# Reshaping a nanobody against a DUF5615 domain-containing protein

The starting design was a 121-residue nanobody, modelled against a helix and neighbouring strands of a DUF5615 domain-containing protein from Bacteroidota.

Target sequence: MKALCDVHIAFKVVYFLQKNGIETKHVNELPNGCFTADPEICDFADQGDYVMITKDADFLDSFLLQKSPRKLLKINLGNITTSRLIAILEENIDYLKSFFETNEGCIEIYSDRIFAYKPN

Starting nanobody: QVQLVESGGGLVQAGGSLRLSCAASGFTSSILADYWYRQAPGKEREWVAAITVRGGATRYADSVKGRFTISRDNAKNTVYLQMNSLKPEDTAVYYCNVLSVDSGGYFDEYWGQGTQVTVSA

Computed backbone of the complex, before any changes:
């Protein structure tokens, strides 16, 4: 599993993922940094086989309507602390790795549940 | 049994309007998105428009942007394509396509049989 974190994902999350053996980049590391257009982010994610990690509904819409990015983790937790997000990711990290190592698709994380969508 | 039934096609002069409908029935899974595609004779099928069920986000091909409007009636499970300012190059069979997800999280795609749209000069 490889991950690409959206501009709104704190670098502490990047370091957590790296500590768990996940090659992780932040959008700020791309040539245009935080000004990188959404289609360019999706193309980079798909070319490098990154899971796009985001809070932004525009990436979920793109996944559903344009089938890109091919691997998406959508965070639907509202205004939570970075520490709380890391705790939720830690609780689910083995499932996330397993899912994205074997599937293209999308996972949505809510406070009380997780949804997974994958092609047949 | 899942069925998608397109209607509203026909013959119209350039500059005219048509409204296509696609009524979905028999779904036991969750519909996530609806699409319109079209295929002209001798050409590959091309995407025209899409809408998400949640949130109602829409997307359009550049060739139809500003002229076509996709919409959905969630109560009737029916998606519409309002086609205005029609051109001869819009002549094609128009297909409804539905993306759903089953209880196991697997995507399913369903296609209608198509409806002919013919735009005369």
């Amino acid at each position: 599993m490889k991950a690409l974190c959206d501009v709104h994902i704190a670098f502490k999350v990047v370091y957590f993922l790296q500590k768990n053996g996940i090659e992780t980049k932040h959008v700020n590391e791309l040539p245009n940094g935080c000004f990188t257009a959404d289609p360019e982010i999706c193309d980079f994610a798909d070319q490098g086989d990154y899971v796009m990690i985001t809070k932004d509904a525009d990436f979920l819409d793109s996944f559903l309507l344009q089938k890109s990015p091919r691997k998406l983790l959508k965070i639907n937790l509202g205004n939570i602390t970075t520490s709380r997000l890391i705790a939720i990711l830690e609780e689910n990290i083995d499932y996330l790795k397993s899912f994205f190592e074997t599937n293209e698709g999308c996972i949505e994380i809510y406070s009380d549940r997780i949804f997974a969508y994958k092609p047949n | 049994q899942v069925q998608l039934v397109e209607s509203g096609g026909g013959l119209v002069q350039a500059g005219g309007s048509l409204r296509l409908s696609c009524a979905a029935s028999g779904f036991t899974s969750s519909i996530l998105a609806d699409y319109w595609y079209r295929q002209a004779p001798g050409k590959e099928r091309e995407w025209v428009a899409a809408i998400t069920v949640r949130g109602g986000a829409t997307r359009y091909a550049d060739s139809v942007k500003g002229r076509f409007t996709i919409s959905r009636d969630n109560a009737k499970n029916t998606v519409y394509l309002q086609m205005n300012s029609l051109k001869p190059e819009d002549t094609a069979v128009y297909y409804c396509n539905v993306l759903s997800v089953d209880s196991g999280g697997y995507f399913d795609e369903y296609w209608g049989q198509g409806t002919q749209v013919t735009v005369s000069a």

All structures and changes in binding were computed, not measured. Numbering runs sequentially along each chain, without an antibody scheme.

On the target's helix, the nanobody's Leu32 and Tyr35 (CDR1) met Leu64, its Tyr35, Thr52 and Arg59 gathered around Leu65, and its Ala57 rested against Asp61. From CDR2, Arg54 formed a salt bridge with target Glu108 and a hydrogen bond with target Tyr110. CDR3 lay along target residues Tyr117 to Asn120, where its Gly105 and Phe107 made backbone hydrogen bonds with target Lys118.

## CDR3 along the target's strand

In the Gly104His mutant, predicted recognition of the target was poorer. The glycine had only grazed target Lys118, and the mutant could not be placed reliably, so the contacts offered no explanation.

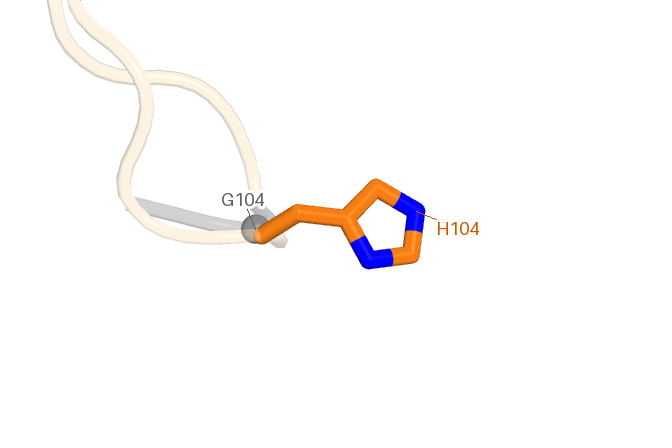
Gly104His, with no target residue near enough to draw; close-ups show old side chains in gray, new ones in orange and target residues in blue. Here and below, any dashes link polar atoms that lie close in one sampled model; the discussion ignores those that don't recur across predictions.

The Phe107Trp swap reduced predicted affinity. Phenylalanine had nestled against target Phe63, Tyr117, Lys118 and Pro119, whereas tryptophan gave no dependable model of the complex. Its larger ring may not have fitted this largely nonpolar patch.

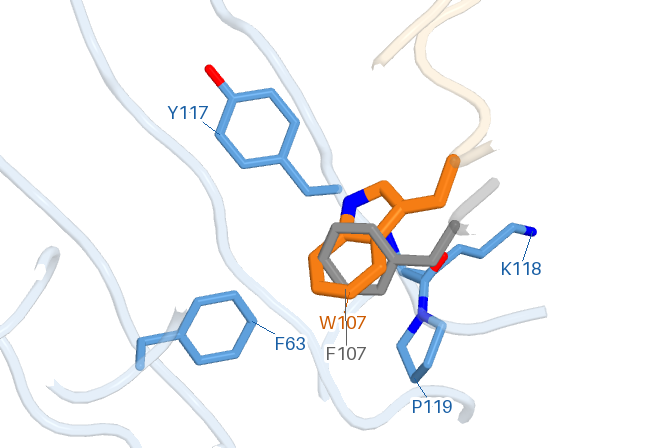
Phe107Trp beside target Phe63, Tyr117, Lys118 and Pro119.

After Val101Met, binding was expected to weaken. Valine had leaned on target Tyr117, and the mutant's position was uncertain. A long, flexible methionine may suit that aromatic neighbour less well than a compact, branched side chain.

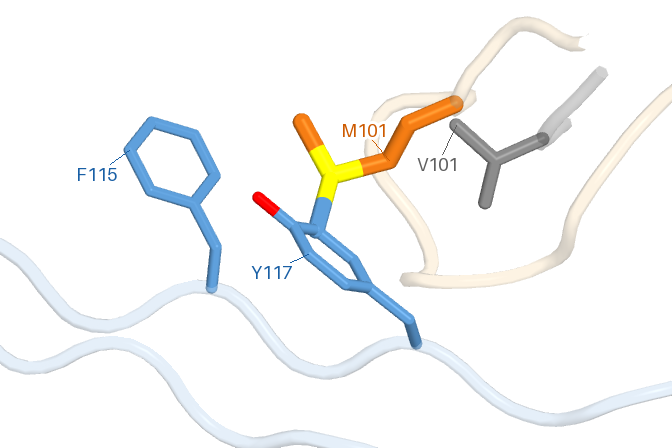
Val101Met beside target Phe115 and Tyr117.

## CDR1 and CDR2 on the helix

In the Leu32Ile mutant, computed recognition was far poorer. The leucine had made a hydrophobic contact with target Leu64, and no convincing arrangement emerged with isoleucine. Since the two are equal in size but branch at different carbons, shape probably mattered here.

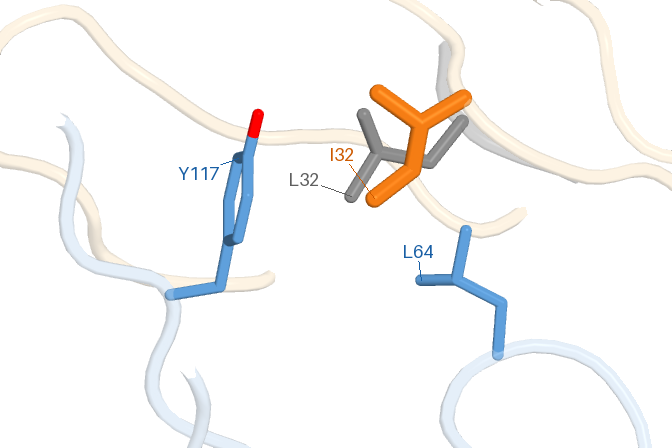
Leu32Ile beside target Leu64 and Tyr117.

The Ala57Ser swap lowered modelled affinity. Alanine had sat against target Asp61. A serine hydroxyl can in principle bond to aspartate, but this complex was too uncertain to show such a bond or explain the loss.

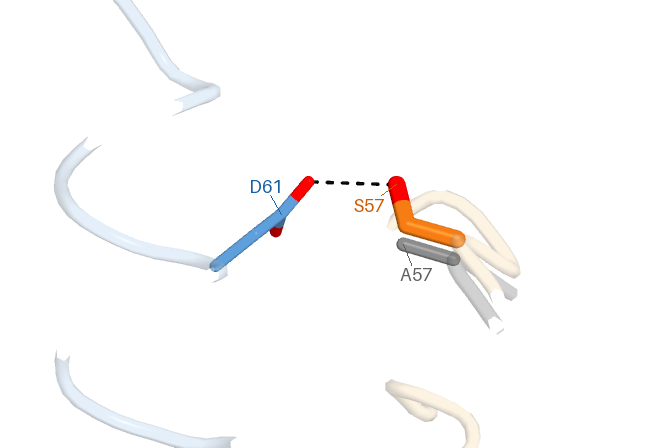
Ala57Ser beside target Asp61.

## CDR3 at the end of the strand

Predicted binding after Tyr106Gly fell sharply. The tyrosine had lain against target Lys118 and Asn120, and without it no trustworthy placement was found. In the starting design, the ring may have both supplied contact surface and steadied a glycine-rich loop.

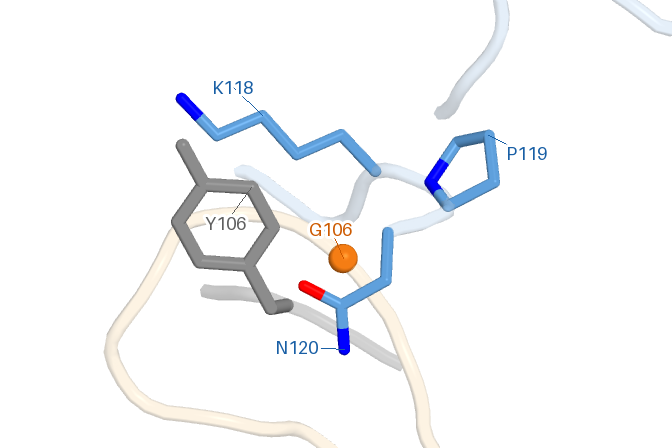
Tyr106Gly, laid onto the earlier design's pose, beside target Lys118, Pro119 and Asn120.

In the Tyr106Asp mutant, recognition was also predicted to be far poorer. Aspartate might have paired with target Lys118, but no reliable complex resulted, suggesting that a negative charge could not stand in for the ring.

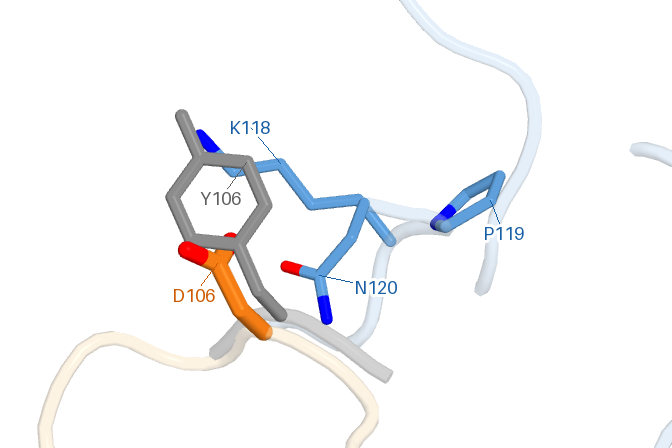
Tyr106Asp beside target Lys118, Pro119 and Asn120.

The Tyr106Trp swap reduced computed affinity, though less severely. Its placement was again doubtful, but an aromatic ring perhaps preserved part of tyrosine's role in this setting. The starting design remained the current lead.

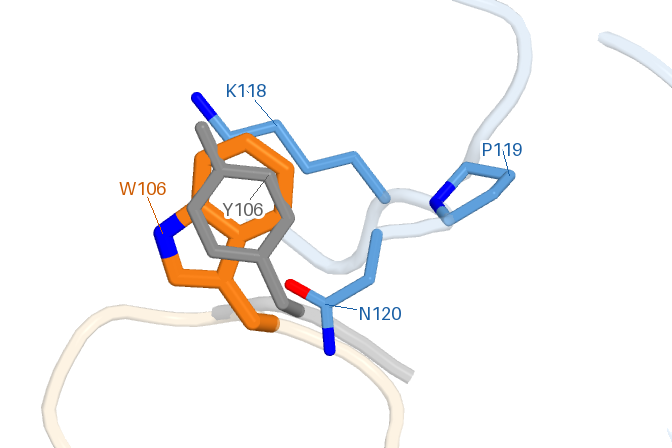
Tyr106Trp beside target Lys118, Pro119 and Asn120.

Binding after Phe107Leu was predicted to improve, and this mutant became the current lead. Leucine kept the contacts with target Phe63, Tyr117 and Lys118, including the backbone bond to Lys118, while giving up those with Pro119 and Asn120. Together with the tryptophan result, this suggested that the patch preferred a smaller hydrophobic side chain.

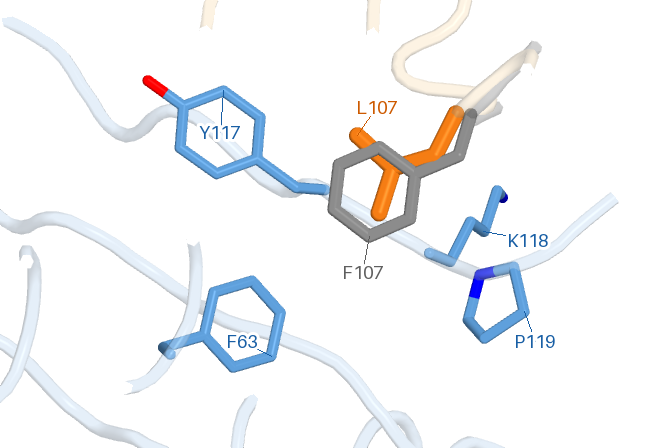
Phe107Leu beside target Phe63, Tyr117, Lys118 and Pro119.

## Across the helix and strands

In the Val101Thr mutant, modelled recognition was poorer than in the current lead. Threonine still touched target Tyr117, but nanobody Leu32 and Tyr35 lost their contacts with target Leu64, and Thr52 parted from target Leu65. Replacing a methyl with a hydroxyl may have shifted how the whole nanobody sat.

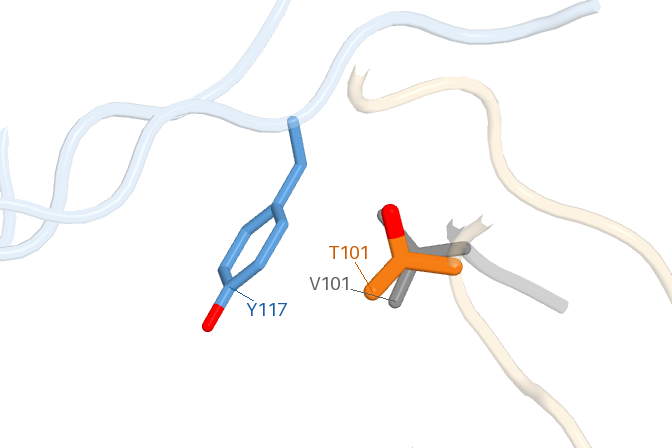
Val101Thr beside target Tyr117.

The paired swaps Tyr35Val and Ser100Thr enhanced predicted affinity, and both joined Phe107Leu in the current lead. Tyr35 had hydrogen-bonded to the backbone of target Leu64 and pressed against Leu65, whereas valine only brushed Leu65. Position 100 in CDR3 had no lasting target contact before or after. Elsewhere, nanobody Leu107 gained a backbone bond with target Asn120, and nanobody Asp108 came to rest against that residue. CDR3 may have settled more snugly, but neither swap could be credited alone.

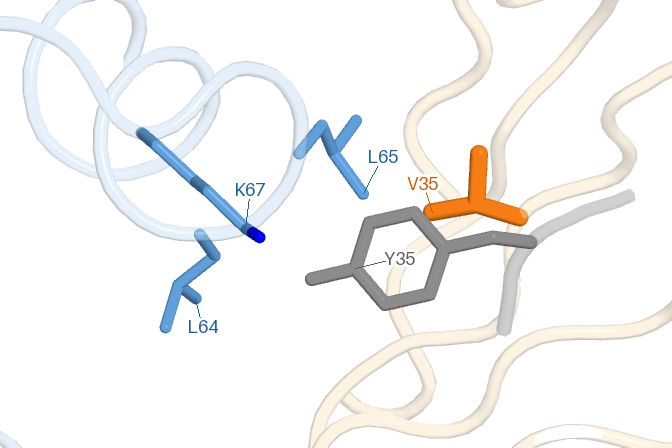
Tyr35Val beside target Leu64, Leu65 and Lys67.

When Val101Thr was made in this new background, computed binding dropped steeply. Contact with target Tyr117 again survived, but nanobody Leu32 moved from target Leu64 to Tyr117, and Arg54 picked up target Phe115. Nanobody Thr52 lost target Leu65, and Leu107 lost its backbone bond to target Asn120. With the methionine result, this implied that position 101 needed to be both compact and nonpolar.

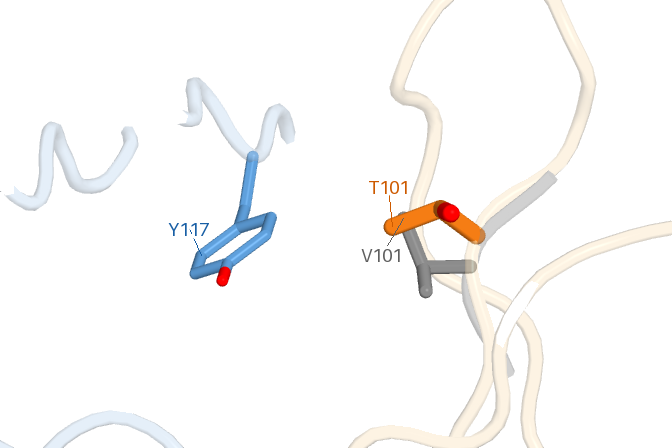
Val101Thr with target Tyr117.

In the Arg54His mutant, predicted recognition was poorer. Histidine traded the salt bridge with target Glu108 for a hydrogen bond to target Tyr117, and nanobody Thr52 slipped off target Leu65. Shorter and mostly uncharged, histidine probably could not replace arginine's reach toward the acid.

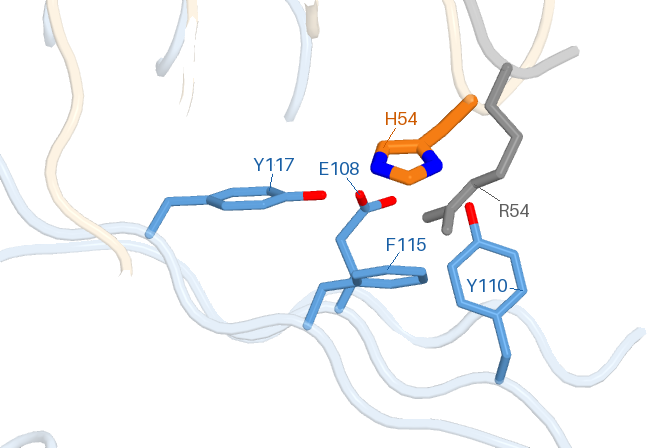
Arg54His, with the old binder laid onto the new pose, beside target Glu108, Tyr110, Phe115 and Tyr117.

## The middle of CDR3

The Tyr106Gly swap, now made alongside Tyr35Val, Ser100Thr and Phe107Leu, raised predicted affinity and entered the current lead. Glycine only skimmed target Lys118 and Asn120, where the ring had rested, but nanobody Asp102 gained a hydrogen bond to Asn120. The same swap had been very damaging in the starting design. Perhaps the intervening changes had anchored the loop enough for flexibility to help, which would be a reason to revisit rejected swaps once their neighbours change.

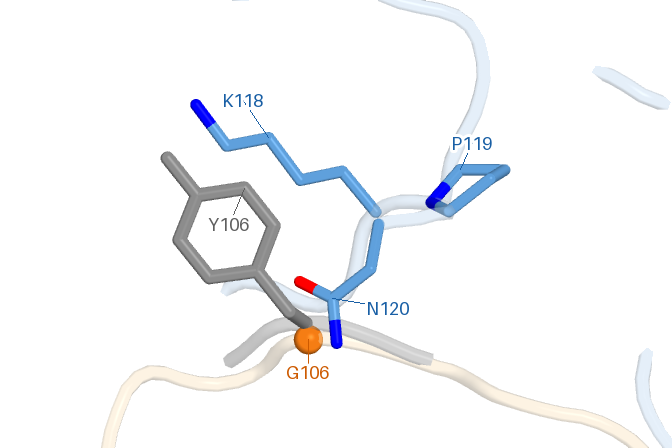
Tyr106Gly beside target Lys118, Pro119 and Asn120.

Modelled binding after Gly104Asn was about the same, and the swap was not kept. Both residues made only glancing contact with target Ala116, so the added amide apparently had little to engage.

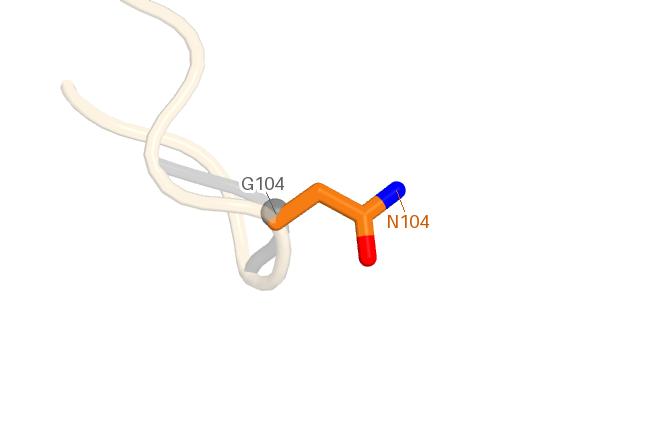
Gly104Asn, with no target residue near enough to draw.

## CDR2 against the helix

In the Thr52Asn mutant, recognition was computed to be far poorer. Threonine had fitted against target Asp61 and Leu65, while asparagine merely grazed target Leu64. Nanobody Leu32 also lost Leu64, and Arg54 lost its salt bridge with target Glu108. The more polar amide, lacking threonine's methyl group, may have unseated the nanobody from the helix.

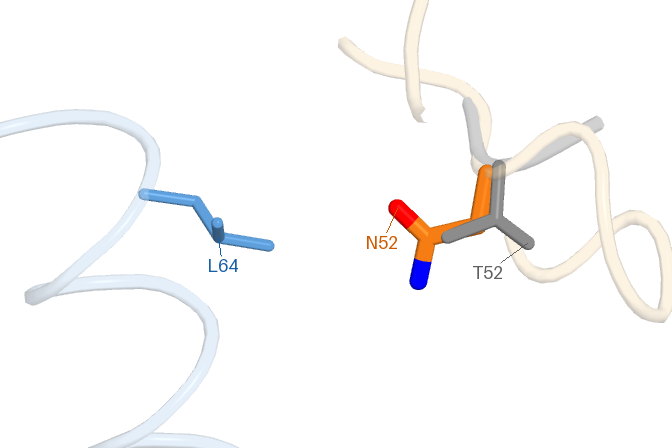
Thr52Asn, with the old binder laid onto the new pose, beside target Leu64.

## The whole interface

The best design carried Tyr35Val, Ser100Thr, Tyr106Gly and Phe107Leu. It was predicted to bind far better than the starting nanobody, and its interface was modelled with confidence.

Final nanobody: QVQLVESGGGLVQAGGSLRLSCAASGFTSSILADVWYRQAPGKEREWVAAITVRGGATRYADSVKGRFTISRDNAKNTVYLQMNSLKPEDTAVYYCNVLTVDSGGGLDEYWGQGTQVTVSA

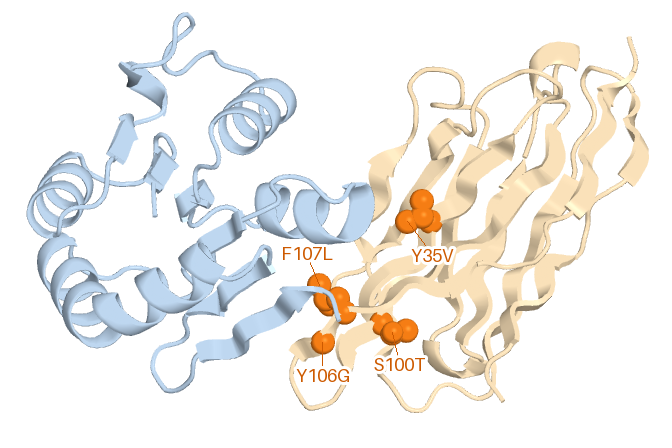
The final complex, with the target in pale blue, the nanobody in pale orange and side chains that differ from the start as orange spheres.

The predictions favored a binder that held both helix and strands. On the helix, nanobody Leu32, Ala33 and Leu99 covered target Leu64, while Ala50, Thr52 and Arg59 surrounded target Leu65 and framework Trp47 bonded to its backbone. The preferred side chains were leucine at 32, threonine at 52 and alanine at 57, with a long, positive arginine at 54 to reach target Glu108. Valine at 35 and threonine at 100 were supported only as a pair.

Along the strand, the predictions favored CDR3 backbone bonds to target Lys118 and Asn120, with modestly sized hydrophobic residues, Val101 and Leu107, against target Tyr117. Nanobody Asp102 and Asp108 added hydrogen bonds to target Asn120, and Glu109 paired with target Lys67. Glycine at 106 was favored only with the other retained swaps in place. The changes to avoid in the binder, on these predictions, were extra bulk at 101 or 107, added polarity at 52, 57 or 101, altered branching at 32, and histidine at 54 or 104.